Q: The site on TonB sets a mixed chemical problem: greasy patches sit beside acids, bases and aromatic rings, so a binder must bury the first without stranding the charges. Here are the sequences, starting with the target.
Target, TonB from Enterobacteriaceae: MMKISRAFLFAGCCLISACTSQMKGVAPEQLVSTPPVYPYYALANHLDGEVKIRFDVGANGKVEKMWILTSEPQHLFDDAVISAVAKWRFESNKPYKGMTKTIRFKLNNAG
Starting antibody Fv, heavy then light chain: VH: QVQLVQSGGGVVQPGRSLKLSCLASGYTTDDQWINWVKQRPGRGLEWIGRIIRVLDYPHYNQDFKDRFTISRDKSKNTLYLQMNSLRPEDTAVYYCARKKDGVFHDWGQGTLVTVSS VL: DIQMTQSPSTLSASVGDRVTITCKASENIGSGLSWYQQKPGKAPKLLIYGASNLVTGVPSRFSGSGSGTDFTLTISSLQPDDFATYYCGQDYSSLITFGQGTKVEVK

Predicted complex (target, then binder):
């Protein structure tokens, strides 16, 4: 009895086909992940935070556009994140829109 | 080392639009911030907004965000301030200024905009 | 938004005077304050950053002090070239604000 009726692979192909049609290619690997510099003012006031971003990677492996999705505290860490993203580098020739990342700012010590 | 050369000002009627230019030349880096600042005659400095030169993500003072747009050309060396629905209170000198390492070292020469009937 | 309040608004002084200008922030900005000089028809010029760091080429008679909410610009011996308007500006947050300015004029 042939394993063709094990169309589990065939049903998986249909699911793969649907997922493939919604994917915009393979996401590029990040080659340079410059960390954000902890803002002096946040460090001096012992403030932690979190910034969620969306961004587009161009064919040259650089970030071309970005958006801040959420930022807590509002505005405080934004510039540090944007300055770091400007220095990020990804694989070339793999343009990709709509990548997301959460950047956390956390002090290890209370004091 | 970095020079900011401004252009695009002039006299316009209320309700019209104007686009100011700021050309950044000399030694530039990917983490440079360009800011726009307004100064009405006989008044202080008012921050309009900024953009990091290499990314298309400007930030605005809420007082300006409805009518003013910051952008750049393809070279990313020319920054623009698009001003729409101009009013007489928009009569001012407009500066661009470079912020690097947390400091405003370089200012353009200023561009006069006059909004008058 | 962080409000910056300068005093005095206008100051009359003579060459050789010690001049003191103050700037108050509406909330703690650490040392995230700069001082600018502006002469009529000219762009502002950065004098001091980080509250107390003198920019290379600015005369040593200029100094800055303070942290938190209270900041001071001092000119130890006023020179003819120092008659100008002075602004403080904060860059602690991503929303930049300036003081209203202090005009230093001839007595």
């Amino acid at each position: 009895m042939m394993k063709i009726s094990r169309a589990f692979l065939f049903a998986g192909c249909c699911l793969i086909s649907a997922c493939t049609s919604q994917m915009k290619g393979v996401a590029p690997e990040q080659l340079v992940s410059t960390p954000p510099v902890y803002p002096y003012y946040a460090l001096a006031n012992h403030l932690d935070g979190e910034v969620k971003i969306r961004f587009d990677v161009g064919a040259n492996g650089k970030v071309e556009k970005m958006w801040i999705l959420t930022s807590e505290p509002q505005h405080l860490f934004d510039d540090a994140v944007i300055s770091a993203v400007a220095k990020w580098r990804f694989e070339s020739n793999k343009p990709y829109k709509g990548m997301t990342k959460t950047i956390r700012f956390k002090l290890n010590n209370a004091g | 080392q970095v020079q900011l050369v401004q252009s695009g000002g002039g006299v316009v009627q209320p309700g019209r639009s104007l686009k100011l230019s700021c050309l950044a030349s000399g030694y530039t880096t990917d983490d440079q911030w360009i800011n726009w600042v307004k100064q009405r005659p006989g008044r202080g400095l008012e921050w309009i907004g900024r953009i990091i030169r290499v990314l298309d993500y400007p930030h605005y003072n809420q007082d300006f965000k409805d009518r003013f747009t910051i952008s750049r050309d393809k070279s990313k060396n020319t920054l623009y301030l698009q001003m729409n629905s101009l009013r007489p209170e928009d009569t001012a000198v407009y500066y661009c200024a470079r912020k690097k390492d947390g400091v405003f070292h370089d200012w353009g020469q200023g561009t006069l905009v006059t909004v008058s009937s | 938004d962080i409000q910056m309040t300068q005093s005095p608004s206008t100051l009359s002084a003579s060459v050789g005077d010690r001049v003191t200008i103050t700037c108050k922030a509406s909330e703690n900005i650490g040392s995230g304050l700069s001082w600018y000089q502006q002469k009529p028809g000219k762009a502002p010029k950065l004098l001091i950053y980080g509250a107390s760091n003198l920019v290379t080429g600015v005369p040593s008679r200029f100094s800055g002090s303070g942290s938190g909410t209270d900041f001071t610009l001092t000119i130890s011996s006023l020179q003819p070239d120092d008659f100008a308007t002075y602004y403080c500006g904060q860059d602690y947050s991503s929303l930049i604000t300036f003081g209203q300015g202090t005009k230093v004029e001839v007595k």
What does the antibody face, and how does it begin?

A: One part of the site offers Tyr40, Tyr41, Ala44 and Asn45; another offers Met66, Ile82 and Ala86. Around them lie the acids Glu64, Asp78 and Asp79 and the bases Lys65, Lys87 and Arg89. Residues prefixed H: or L: belong to the antibody's heavy or light chain, numbered sequentially along each; those without a prefix are TonB's. At the start, H:Arg50 forms a salt bridge with Asp79, H:Asp31 forms one with Lys87, and H:Leu55 and H:Tyr57 cover the Met66 region. Both the structures and the binding effects described here are computed, not measured, so they are plausible but unproven.

Q: Take H:Val54Asp/H:Tyr57Gly/L:Asn28Gly/L:Tyr92Asp first. What becomes of it?

A: Predicted affinity decreases sharply, and the starting design remains the incumbent. In CDR-H2, H:Val54 rests on Ala86, while H:Tyr57 covers Met66, Trp67, Ile68 and Ile82 and its side chain hydrogen-bonds to the backbone of Ile68. L:Tyr92, in CDR-L3, lies against Tyr41, and L:Asn28, in CDR-L1, is only near Asn45. The variant has no reliable modelled placement, so its new contacts cannot be read. A likely reason is the loss of nonpolar and aromatic surface, but the four substitutions cannot be separated.

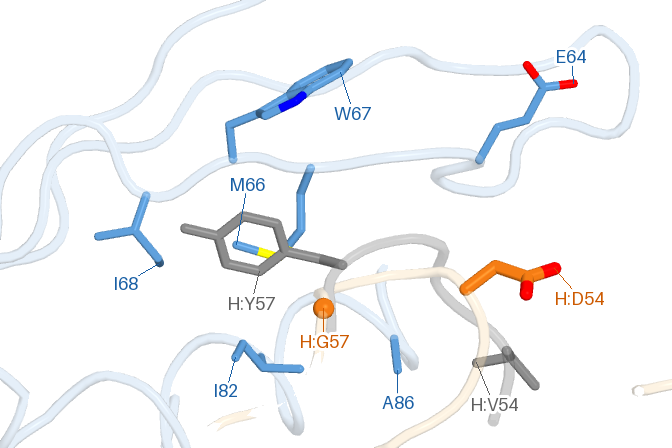
H:Tyr57Gly and H:Val54Asp near Met66, Ile68, Ile82 and Ala86, with the old side chains gray, the new ones orange and the target blue. The close-ups each come from a single predicted structure, whose polar contacts are dashed; some don't hold up in repeat predictions, and the text doesn't count them.

Q: Next is H:Gly102Phe/L:Ser93Asn, with one substitution in CDR-H3 and one in CDR-L3. Neither original residue has a steady contact. Does that matter?

A: The modelled interaction gets stronger, and both substitutions enter the new incumbent. H:Phe102 now lies against Pro39, whereas L:Asn93 only comes near His75. H:Ile52 also picks up contact with Ser83. The aromatic ring probably helps by covering nonpolar surface that glycine leaves open, though the pair was not split.

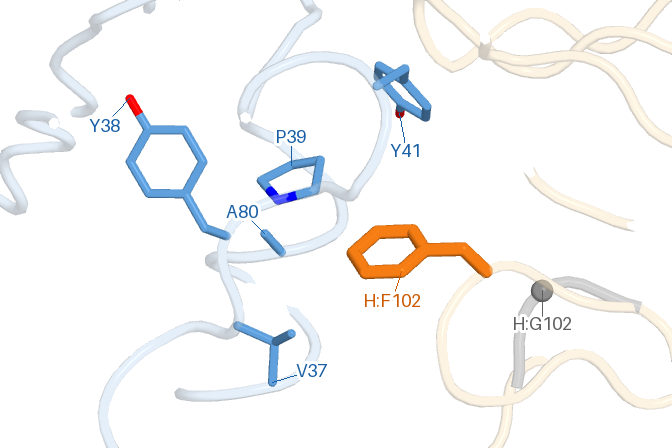
H:Gly102Phe beside Val37, Tyr38, Pro39, Tyr41 and Ala80.

Q: What about H:Trp33Leu/H:Asp56Glu/L:Ser31Asn/L:Ile96Tyr? H:Trp33, in CDR-H1, touches Asp79 and Ile82 and hydrogen-bonds to Ser83, so there is something to lose.

A: This variant is predicted to strengthen binding, and all four substitutions carry forward. H:Leu33 keeps only Asp79. In CDR-H2, H:Glu56 gains a backbone-to-backbone hydrogen bond with Glu64 and contact with Lys65, where H:Asp56 was merely near Glu64. L:Asn31, in CDR-L1, settles on Tyr40 and Ala44. L:Tyr96, in CDR-L3, goes from no steady contact to touching and hydrogen-bonding Asp79. These gains may outweigh what the tryptophan gave up, but no single substitution can claim the credit.

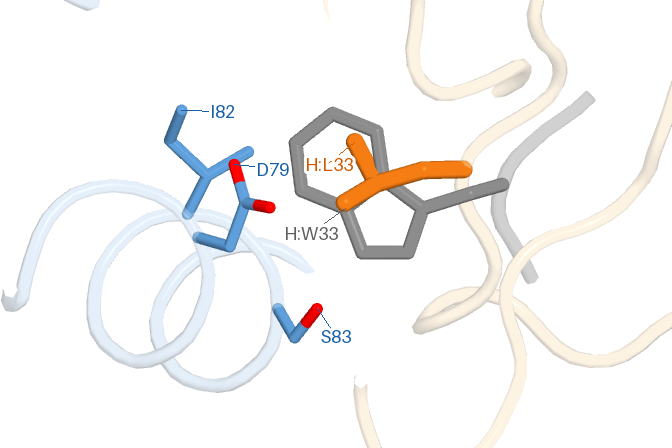
H:Trp33Leu near Asp79, Ile82 and Ser83.

Q: Then comes L:Gly32Thr/L:Leu95Asn. The glycine is in CDR-L1 close to Tyr40 and Tyr41, and the leucine is in CDR-L3 against His75. How does the pair fare?

A: Much worse: predicted affinity falls steeply, and the incumbent stands. The model no longer places the antibody reliably, so neither new side chain has contacts to interpret. Threonine adds bulk beside the two tyrosines and asparagine replaces a nonpolar side chain with a polar one. Either could contribute.

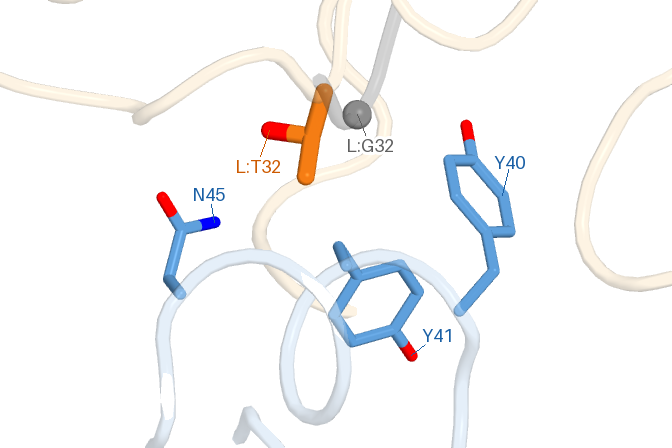
L:Gly32Thr near Tyr40, Tyr41 and Asn45.

Q: Suppose position L:32 takes a smaller side chain, in H:Asp101Lys/L:Gly32Ala. H:Asp101 is in CDR-H3, close to Tyr40 without firm contact.

A: The variant is predicted to weaken binding, though not as drastically as the last, and the incumbent is kept. H:Lys101 stays just as loosely near Tyr40, and L:Ala32 actually gains contact with Tyr41. The contacts therefore do not explain the loss.

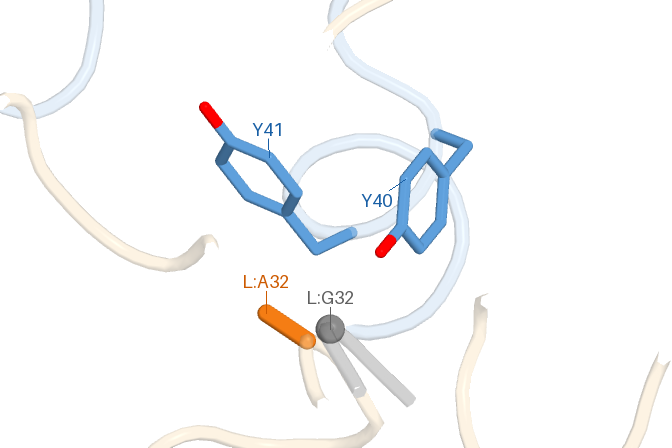
L:Gly32Ala beside Tyr40 and Tyr41.

Q: H:Asp31Tyr/H:Leu55Val removes an acid from CDR-H1 that pairs with Lys87, and trims a CDR-H2 leucine that touches Val63, Glu64 and Met66. What is the result?

A: Predicted affinity increases, and the variant becomes the incumbent. H:Tyr31 gives up the salt bridge with Lys87 but still touches that residue, adds Ala86, and hydrogen-bonds to Arg89. Its backbone hydrogen bond to Ser83 survives. H:Val55 touches Val63, Lys65, Met66 and Ala86, and H:Glu56 gains a backbone-to-backbone hydrogen bond with Met66. Tyrosine's larger, partly polar side chain may suit this mixed patch better than aspartate, although H:Leu55Val came with it.

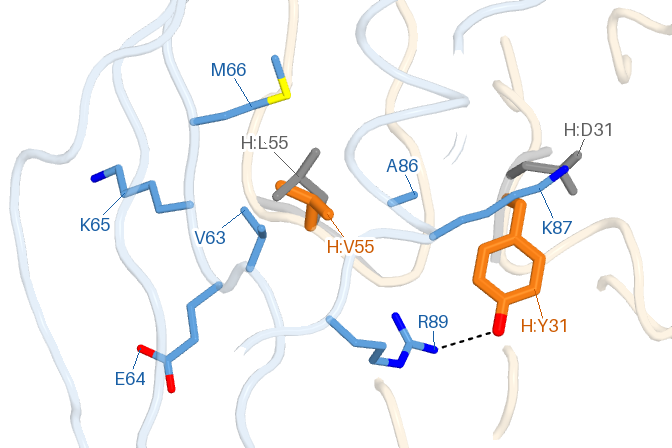
H:Leu55Val and H:Asp31Tyr near Val63, Met66, Ala86, Lys87 and Arg89.

Q: Can a small polar residue do the same job at H:31? The variant is H:Tyr31Asn/L:Asp91Gly, and L:Asp91 is in CDR-L3, hydrogen-bonded to Tyr40 and, through its backbone, to Tyr41.

A: The modelled interaction gets much weaker, so the incumbent remains. H:Asn31 still touches Ala86 and Lys87 but loses the hydrogen bonds to Ser83 and Arg89. L:Gly91 has no steady contact at all. H:Glu56 also loses its backbone hydrogen bonds to Glu64 and Met66, while H:Asp30 gains a salt bridge with Lys62 that evidently does not compensate. Glycine has no side chain with which to replace aspartate's bond to Tyr40, a probable part of the loss.

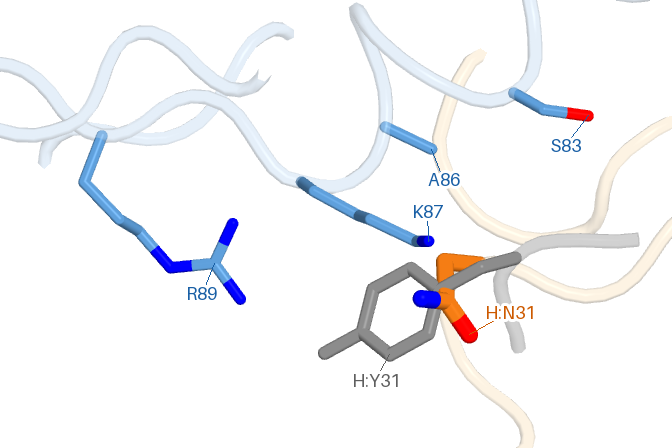
H:Tyr31Asn near Ser83, Ala86, Lys87 and Arg89.

Q: And acids on the light chain, in L:Asn31Glu/L:Val55Glu? L:Asn31 now touches Tyr40, and L:Val55, in CDR-L2, has no steady contact.

A: A large drop in predicted affinity follows, with no change of incumbent. L:Glu31 hovers near Tyr40, Ala44 and Asn45 without settling, and L:Glu55 contacts nothing steadily. Two backbone hydrogen bonds on the heavy chain also vanish, H:Tyr31 to Ser83 and H:Glu56 to Met66. One plausible reason is that a negative charge at L:31 finds no basic partner among its neighbors.

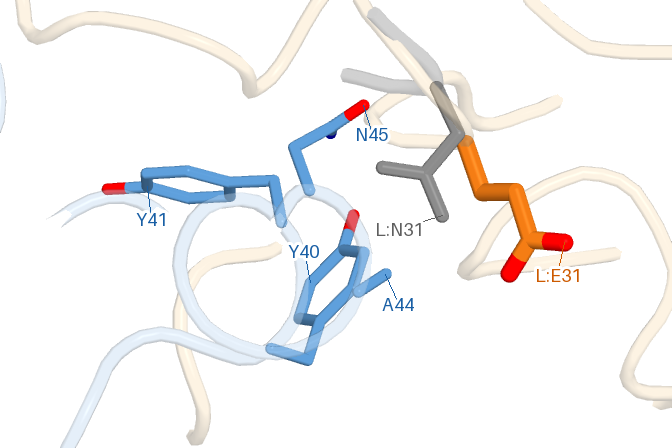
L:Asn31Glu near Tyr40, Tyr41, Ala44 and Asn45.

Q: H:Asp101Met/L:Gly32Ser/L:Leu33Ile/L:Tyr96Val is a broader change. L:Leu33 is in CDR-L1 near Tyr40, and L:Tyr96 is the residue bonded to Asp79. What does the prediction say?

A: It is predicted to weaken binding severely, and the incumbent holds. L:Val96 loses every steady contact, including the hydrogen bond to Asp79, which a nonpolar side chain cannot replace. L:Ser32 gains contact with Tyr41, while H:Met101 and L:Ile33 remain only loosely near the target. L:Asn31 comes off Tyr40, and the backbone hydrogen bonds from H:Tyr31 to Ser83 and L:Asp91 to Tyr41 disappear. The loss at L:96 is the clearest suspect, but not an isolated one.

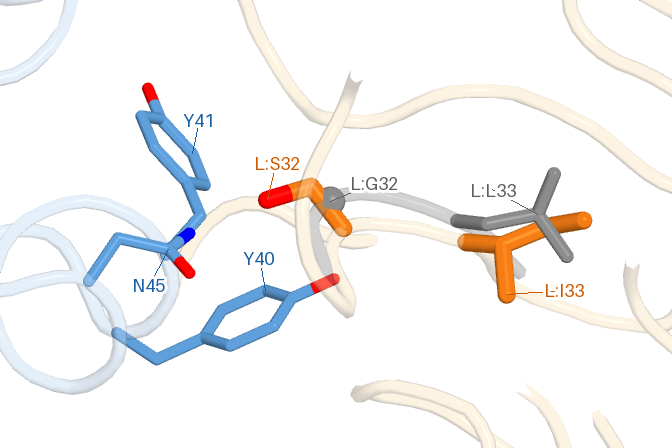
L:Gly32Ser and L:Leu33Ile near Tyr40, Tyr41 and Asn45.

Q: What about H:Asp30Glu/H:Pro58Glu/H:Phe104Leu/L:Gly30Tyr? The heavy-chain positions, in CDR-H1, CDR-H2 and CDR-H3, have little or no contact, and L:Gly30, in CDR-L1, is just near Asn45.

A: Predicted affinity increases, and all four substitutions join the incumbent. L:Tyr30 now lies on Asn45 and Leu47, while the three heavy-chain replacements make no steady contact. Elsewhere H:Glu56 gains a salt bridge with Lys65, and H:Arg50 and H:Lys99 press closer to Asp79. H:Tyr57 pays for this, losing Trp67, Ile68 and its hydrogen bond. The new aromatic surface at L:30 is a reasonable explanation, but not a proven one.

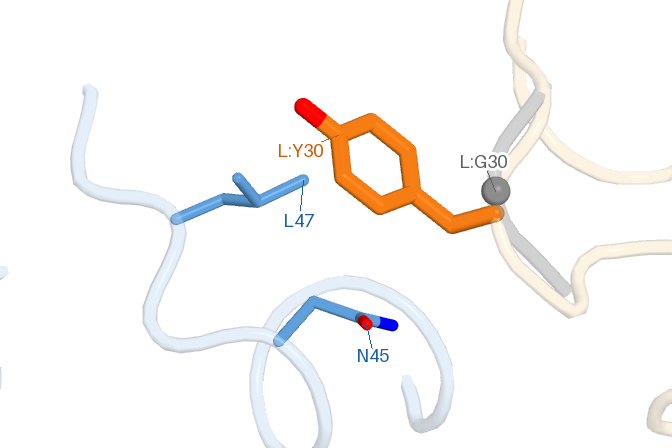
L:Gly30Tyr near Asn45 and Leu47.

Q: H:Tyr31Gln/H:Tyr57Ser/L:Tyr30Arg/L:Gly50Ser replaces three tyrosines that touch the target, plus a CDR-L2 glycine whose backbone hydrogen-bonds to Tyr40. Where does that lead?

A: To a much weaker modelled interaction; the incumbent is unchanged. The antibody loses its dependable placement, so none of the four new residues has readable contacts. Removing three aromatic side chains together probably strips away too much contact surface, but their shares cannot be told apart.

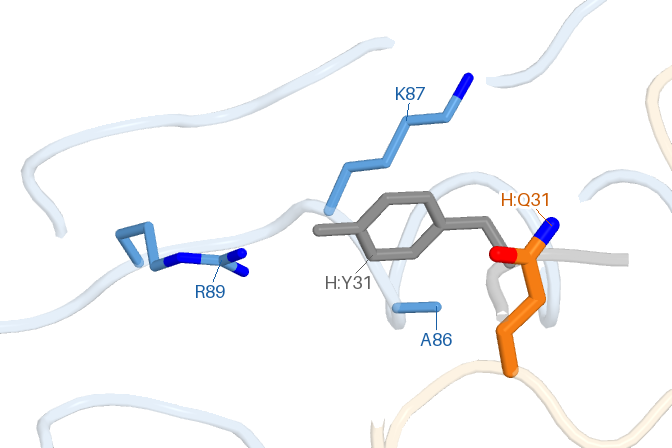
H:Tyr31Gln near Ala86, Lys87 and Arg89.

Q: Would a large aromatic residue serve at H:56? The variant is H:Glu56Trp/L:Leu95Tyr.

A: Predicted affinity decreases by a large margin, leaving the incumbent in place. H:Trp56 keeps the backbone hydrogen bonds to Glu64 and Met66 and still touches Lys65, but the salt bridge with Lys65 is gone. L:Tyr95 loses His75, and H:Tyr31 loses its backbone bond to Ser83. Tryptophan carries no negative charge to pair with the lysine, which may be part of the cost.

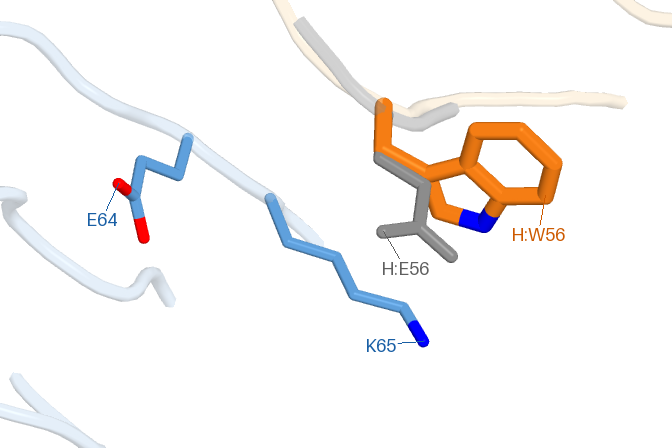
H:Glu56Trp near Glu64 and Lys65.

Q: H:Ile52Val/H:Val55Ile/L:Tyr92Leu/L:Ser94Leu looks gentler, mostly exchanging nonpolar residues. L:Ser94, in CDR-L3, hydrogen-bonds to His75 and Asp79. Does it pass unnoticed?

A: No, it is predicted to weaken binding greatly, and the incumbent survives. H:Val52 still touches Ile82, H:Ile55 keeps its contacts and adds Val85, and L:Leu92 retains Tyr41 and Leu76. The striking change is L:Leu94, which loses the hydrogen bonds to His75 and Asp79. L:Leu95 also comes off His75. Leucine's side chain cannot hydrogen-bond as serine's does, so L:94 is the likeliest weak point, though the others changed with it.

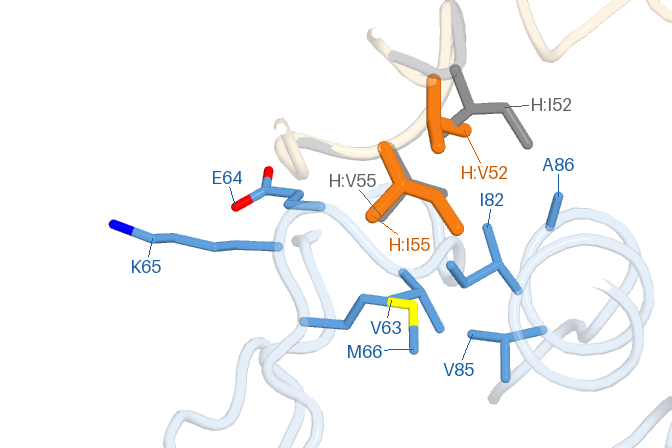
H:Val55Ile and H:Ile52Val near Val63, Met66, Ile82, Val85 and Ala86.

Q: Now H:Asp101Arg/L:Tyr30Arg/L:Gly32Ser/L:Gly50Pro. How does it compare?

A: It compares badly: the modelled interaction weakens substantially, and the incumbent stays. L:Arg30 only brushes Asn45 and Leu47, which L:Tyr30 covered. L:Pro50 touches Tyr40 but loses the backbone hydrogen bond to it. H:Arg101 has no steady contact, and L:Ser32 is merely near Tyr41. H:Tyr31 also loses Arg89, and H:Phe102 loses Val37 and Ala80. A charged side chain is probably a poorer cover for Leu47 than an aromatic one.

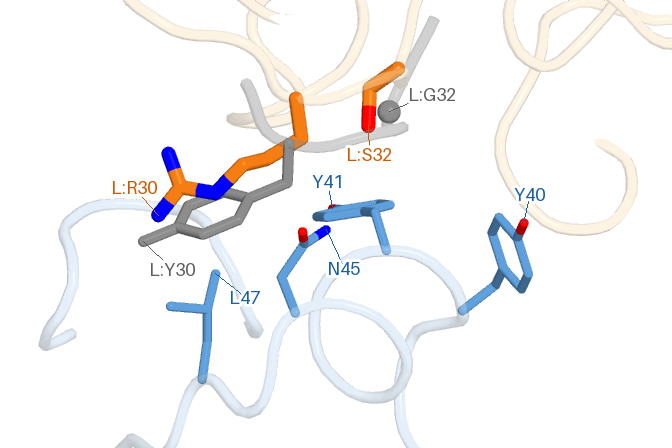
L:Tyr30Arg and L:Gly32Ser near Tyr40, Tyr41, Asn45 and Leu47.

Q: Could more nonpolar surface help in L:Gly50Leu/L:Leu95Phe?

A: Not according to the prediction: affinity decreases markedly, and the incumbent is retained. L:Leu50 covers Tyr40 and Tyr41 but gives up the backbone hydrogen bond to Tyr40. L:Phe95 has only slight contact with His75. H:Phe102 shifts too, gaining Tyr41 but losing Val37, Tyr38 and Ala80. The added bulk seems to disturb contacts that were already working.

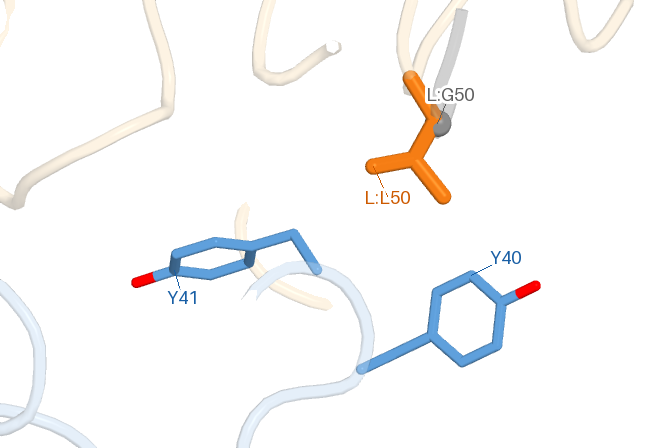
L:Gly50Leu near Tyr40 and Tyr41.

Q: H:Val55Met/H:Phe102Ile exchanges two heavy-chain nonpolar residues for others. H:Phe102 now touches Val37, Tyr38, Pro39, Tyr40 and Ala80. What changes?

A: The variant is predicted to weaken binding, though less severely than many others, and does not displace the incumbent. H:Met55 gains Glu64, Ile82 and Val85 while losing Lys65. H:Ile102 keeps Pro39 and Tyr40 and adds Tyr41, but drops Val37, Tyr38 and Ala80. H:Tyr31 loses its backbone bond to Ser83. Isoleucine is smaller and not aromatic, so it may cover this loop less well.

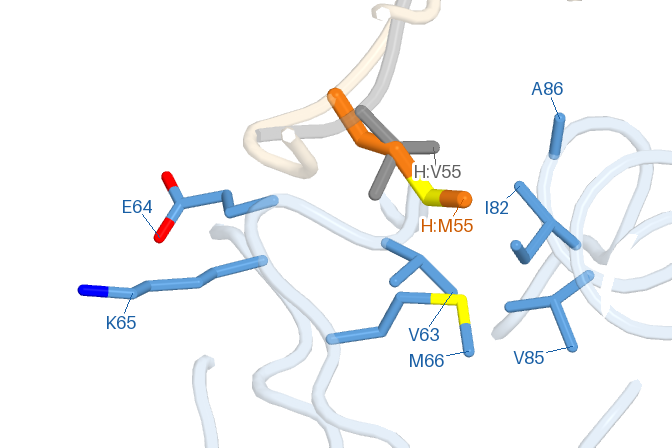
H:Val55Met near Val63, Lys65, Met66, Ile82, Val85 and Ala86.

Q: And H:Leu33Arg/H:Tyr57Ile/L:Asn31Trp/L:Leu95Gln? H:Leu33 lies on Asp79, and L:Asn31 now touches both tyrosines and hydrogen-bonds to Asn45.

A: Predicted affinity collapses, and the incumbent is untouched. No trustworthy placement remains, so the new contacts are unknown. Arginine beside Asp79 would look sensible on charge alone, so charge there does not account for the result. Tryptophan's size at L:31 may be a problem, but nothing isolates it.

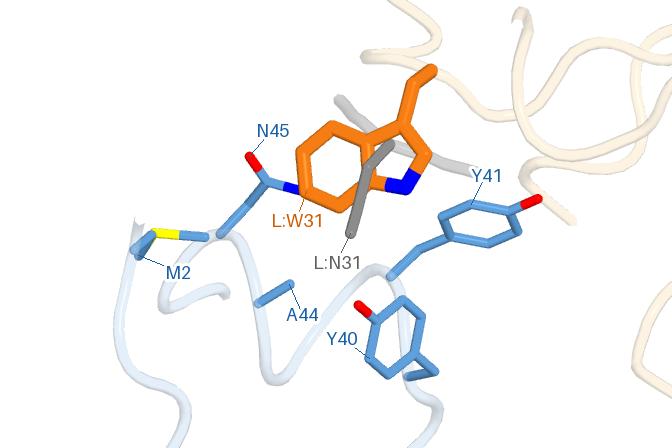
L:Asn31Trp near Met2, Tyr40, Tyr41, Ala44 and Asn45.

Q: H:Tyr31Asp/H:Glu56Pro returns an acid to H:31, within reach of Lys87. Does the old salt bridge come back?

A: It does, yet the modelled interaction becomes far weaker, and the incumbent stands. H:Asp31 pairs with Lys87 and keeps its backbone bond to Ser83, but loses Ala86 and the hydrogen bond to Arg89. H:Pro56 touches Glu64 and Lys65 without the backbone hydrogen bonds to Glu64 and Met66 or the salt bridge with Lys65. Proline's uncharged side chain cannot restore that salt bridge, a likely contributor.

Q: Which design is best overall, then?

A: It is the incumbent formed when L:Gly30Tyr and its three heavy-chain partners were added. Its predicted binding is far stronger than the starting antibody's, and its modelled interface is confident.
Best design, heavy then light chain: VH: QVQLVQSGGGVVQPGRSLKLSCLASGYTTEYQLINWVKQRPGRGLEWIGRIIRVVEYEHYNQDFKDRFTISRDKSKNTLYLQMNSLRPEDTAVYYCARKKDFVLHDWGQGTLVTVSS VL: DIQMTQSPSTLSASVGDRVTITCKASENIYNGLSWYQQKPGKAPKLLIYGASNLVTGVPSRFSGSGSGTDFTLTISSLQPDDFATYYCGQDYNSLYTFGQGTKVEVK

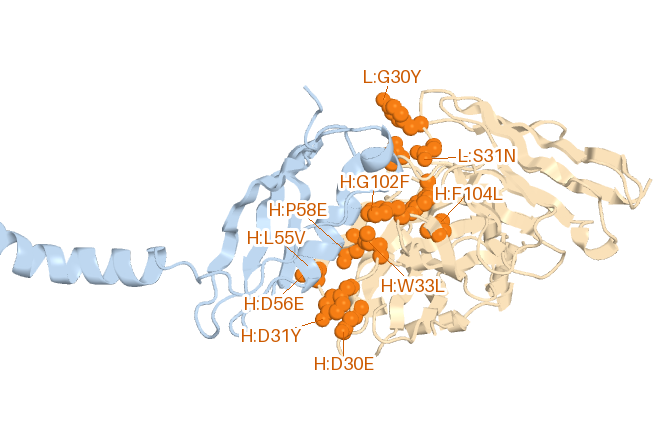
The whole final complex, with the target pale blue, the binder pale orange and the side chains that differ from the start shown as orange spheres.

Q: What does this target want from a binder?

A: Every variant combined substitutions, so these are preferences the predictions favor, not isolated effects. On the heavy chain, they favor tyrosine at H:31, where asparagine, glutamine and aspartate all appear in weaker variants, and tyrosine at H:57, where glycine, serine and isoleucine do. They favor a compact nonpolar residue at H:55, with valine in the best design, and phenylalanine at H:102 to cover the Val37 to Tyr40 stretch and Ala80. Glutamate at H:56 serves Lys65 by charge and the neighboring strand through its backbone. H:Arg50 and H:Lys99 answer Asp79 with positive charge, though neither was varied.

On the light chain, the predictions favor tyrosine at L:30 over Asn45 and Leu47, and asparagine at L:31, rather than glutamate or tryptophan. Aspartate at L:91 and serine at L:94 provide hydrogen bonds worth keeping, and leucine at L:95 meets His75 better than the polar or aromatic replacements. Glycine is the safer choice at L:32 and L:50, since every larger residue there came with a predicted loss.

What to avoid is bulk beside Tyr40 and Tyr41, a new charge with no partner, and nonpolar replacements that sacrifice hydrogen bonds. More contact is not always better: several weaker variants gained some while losing others.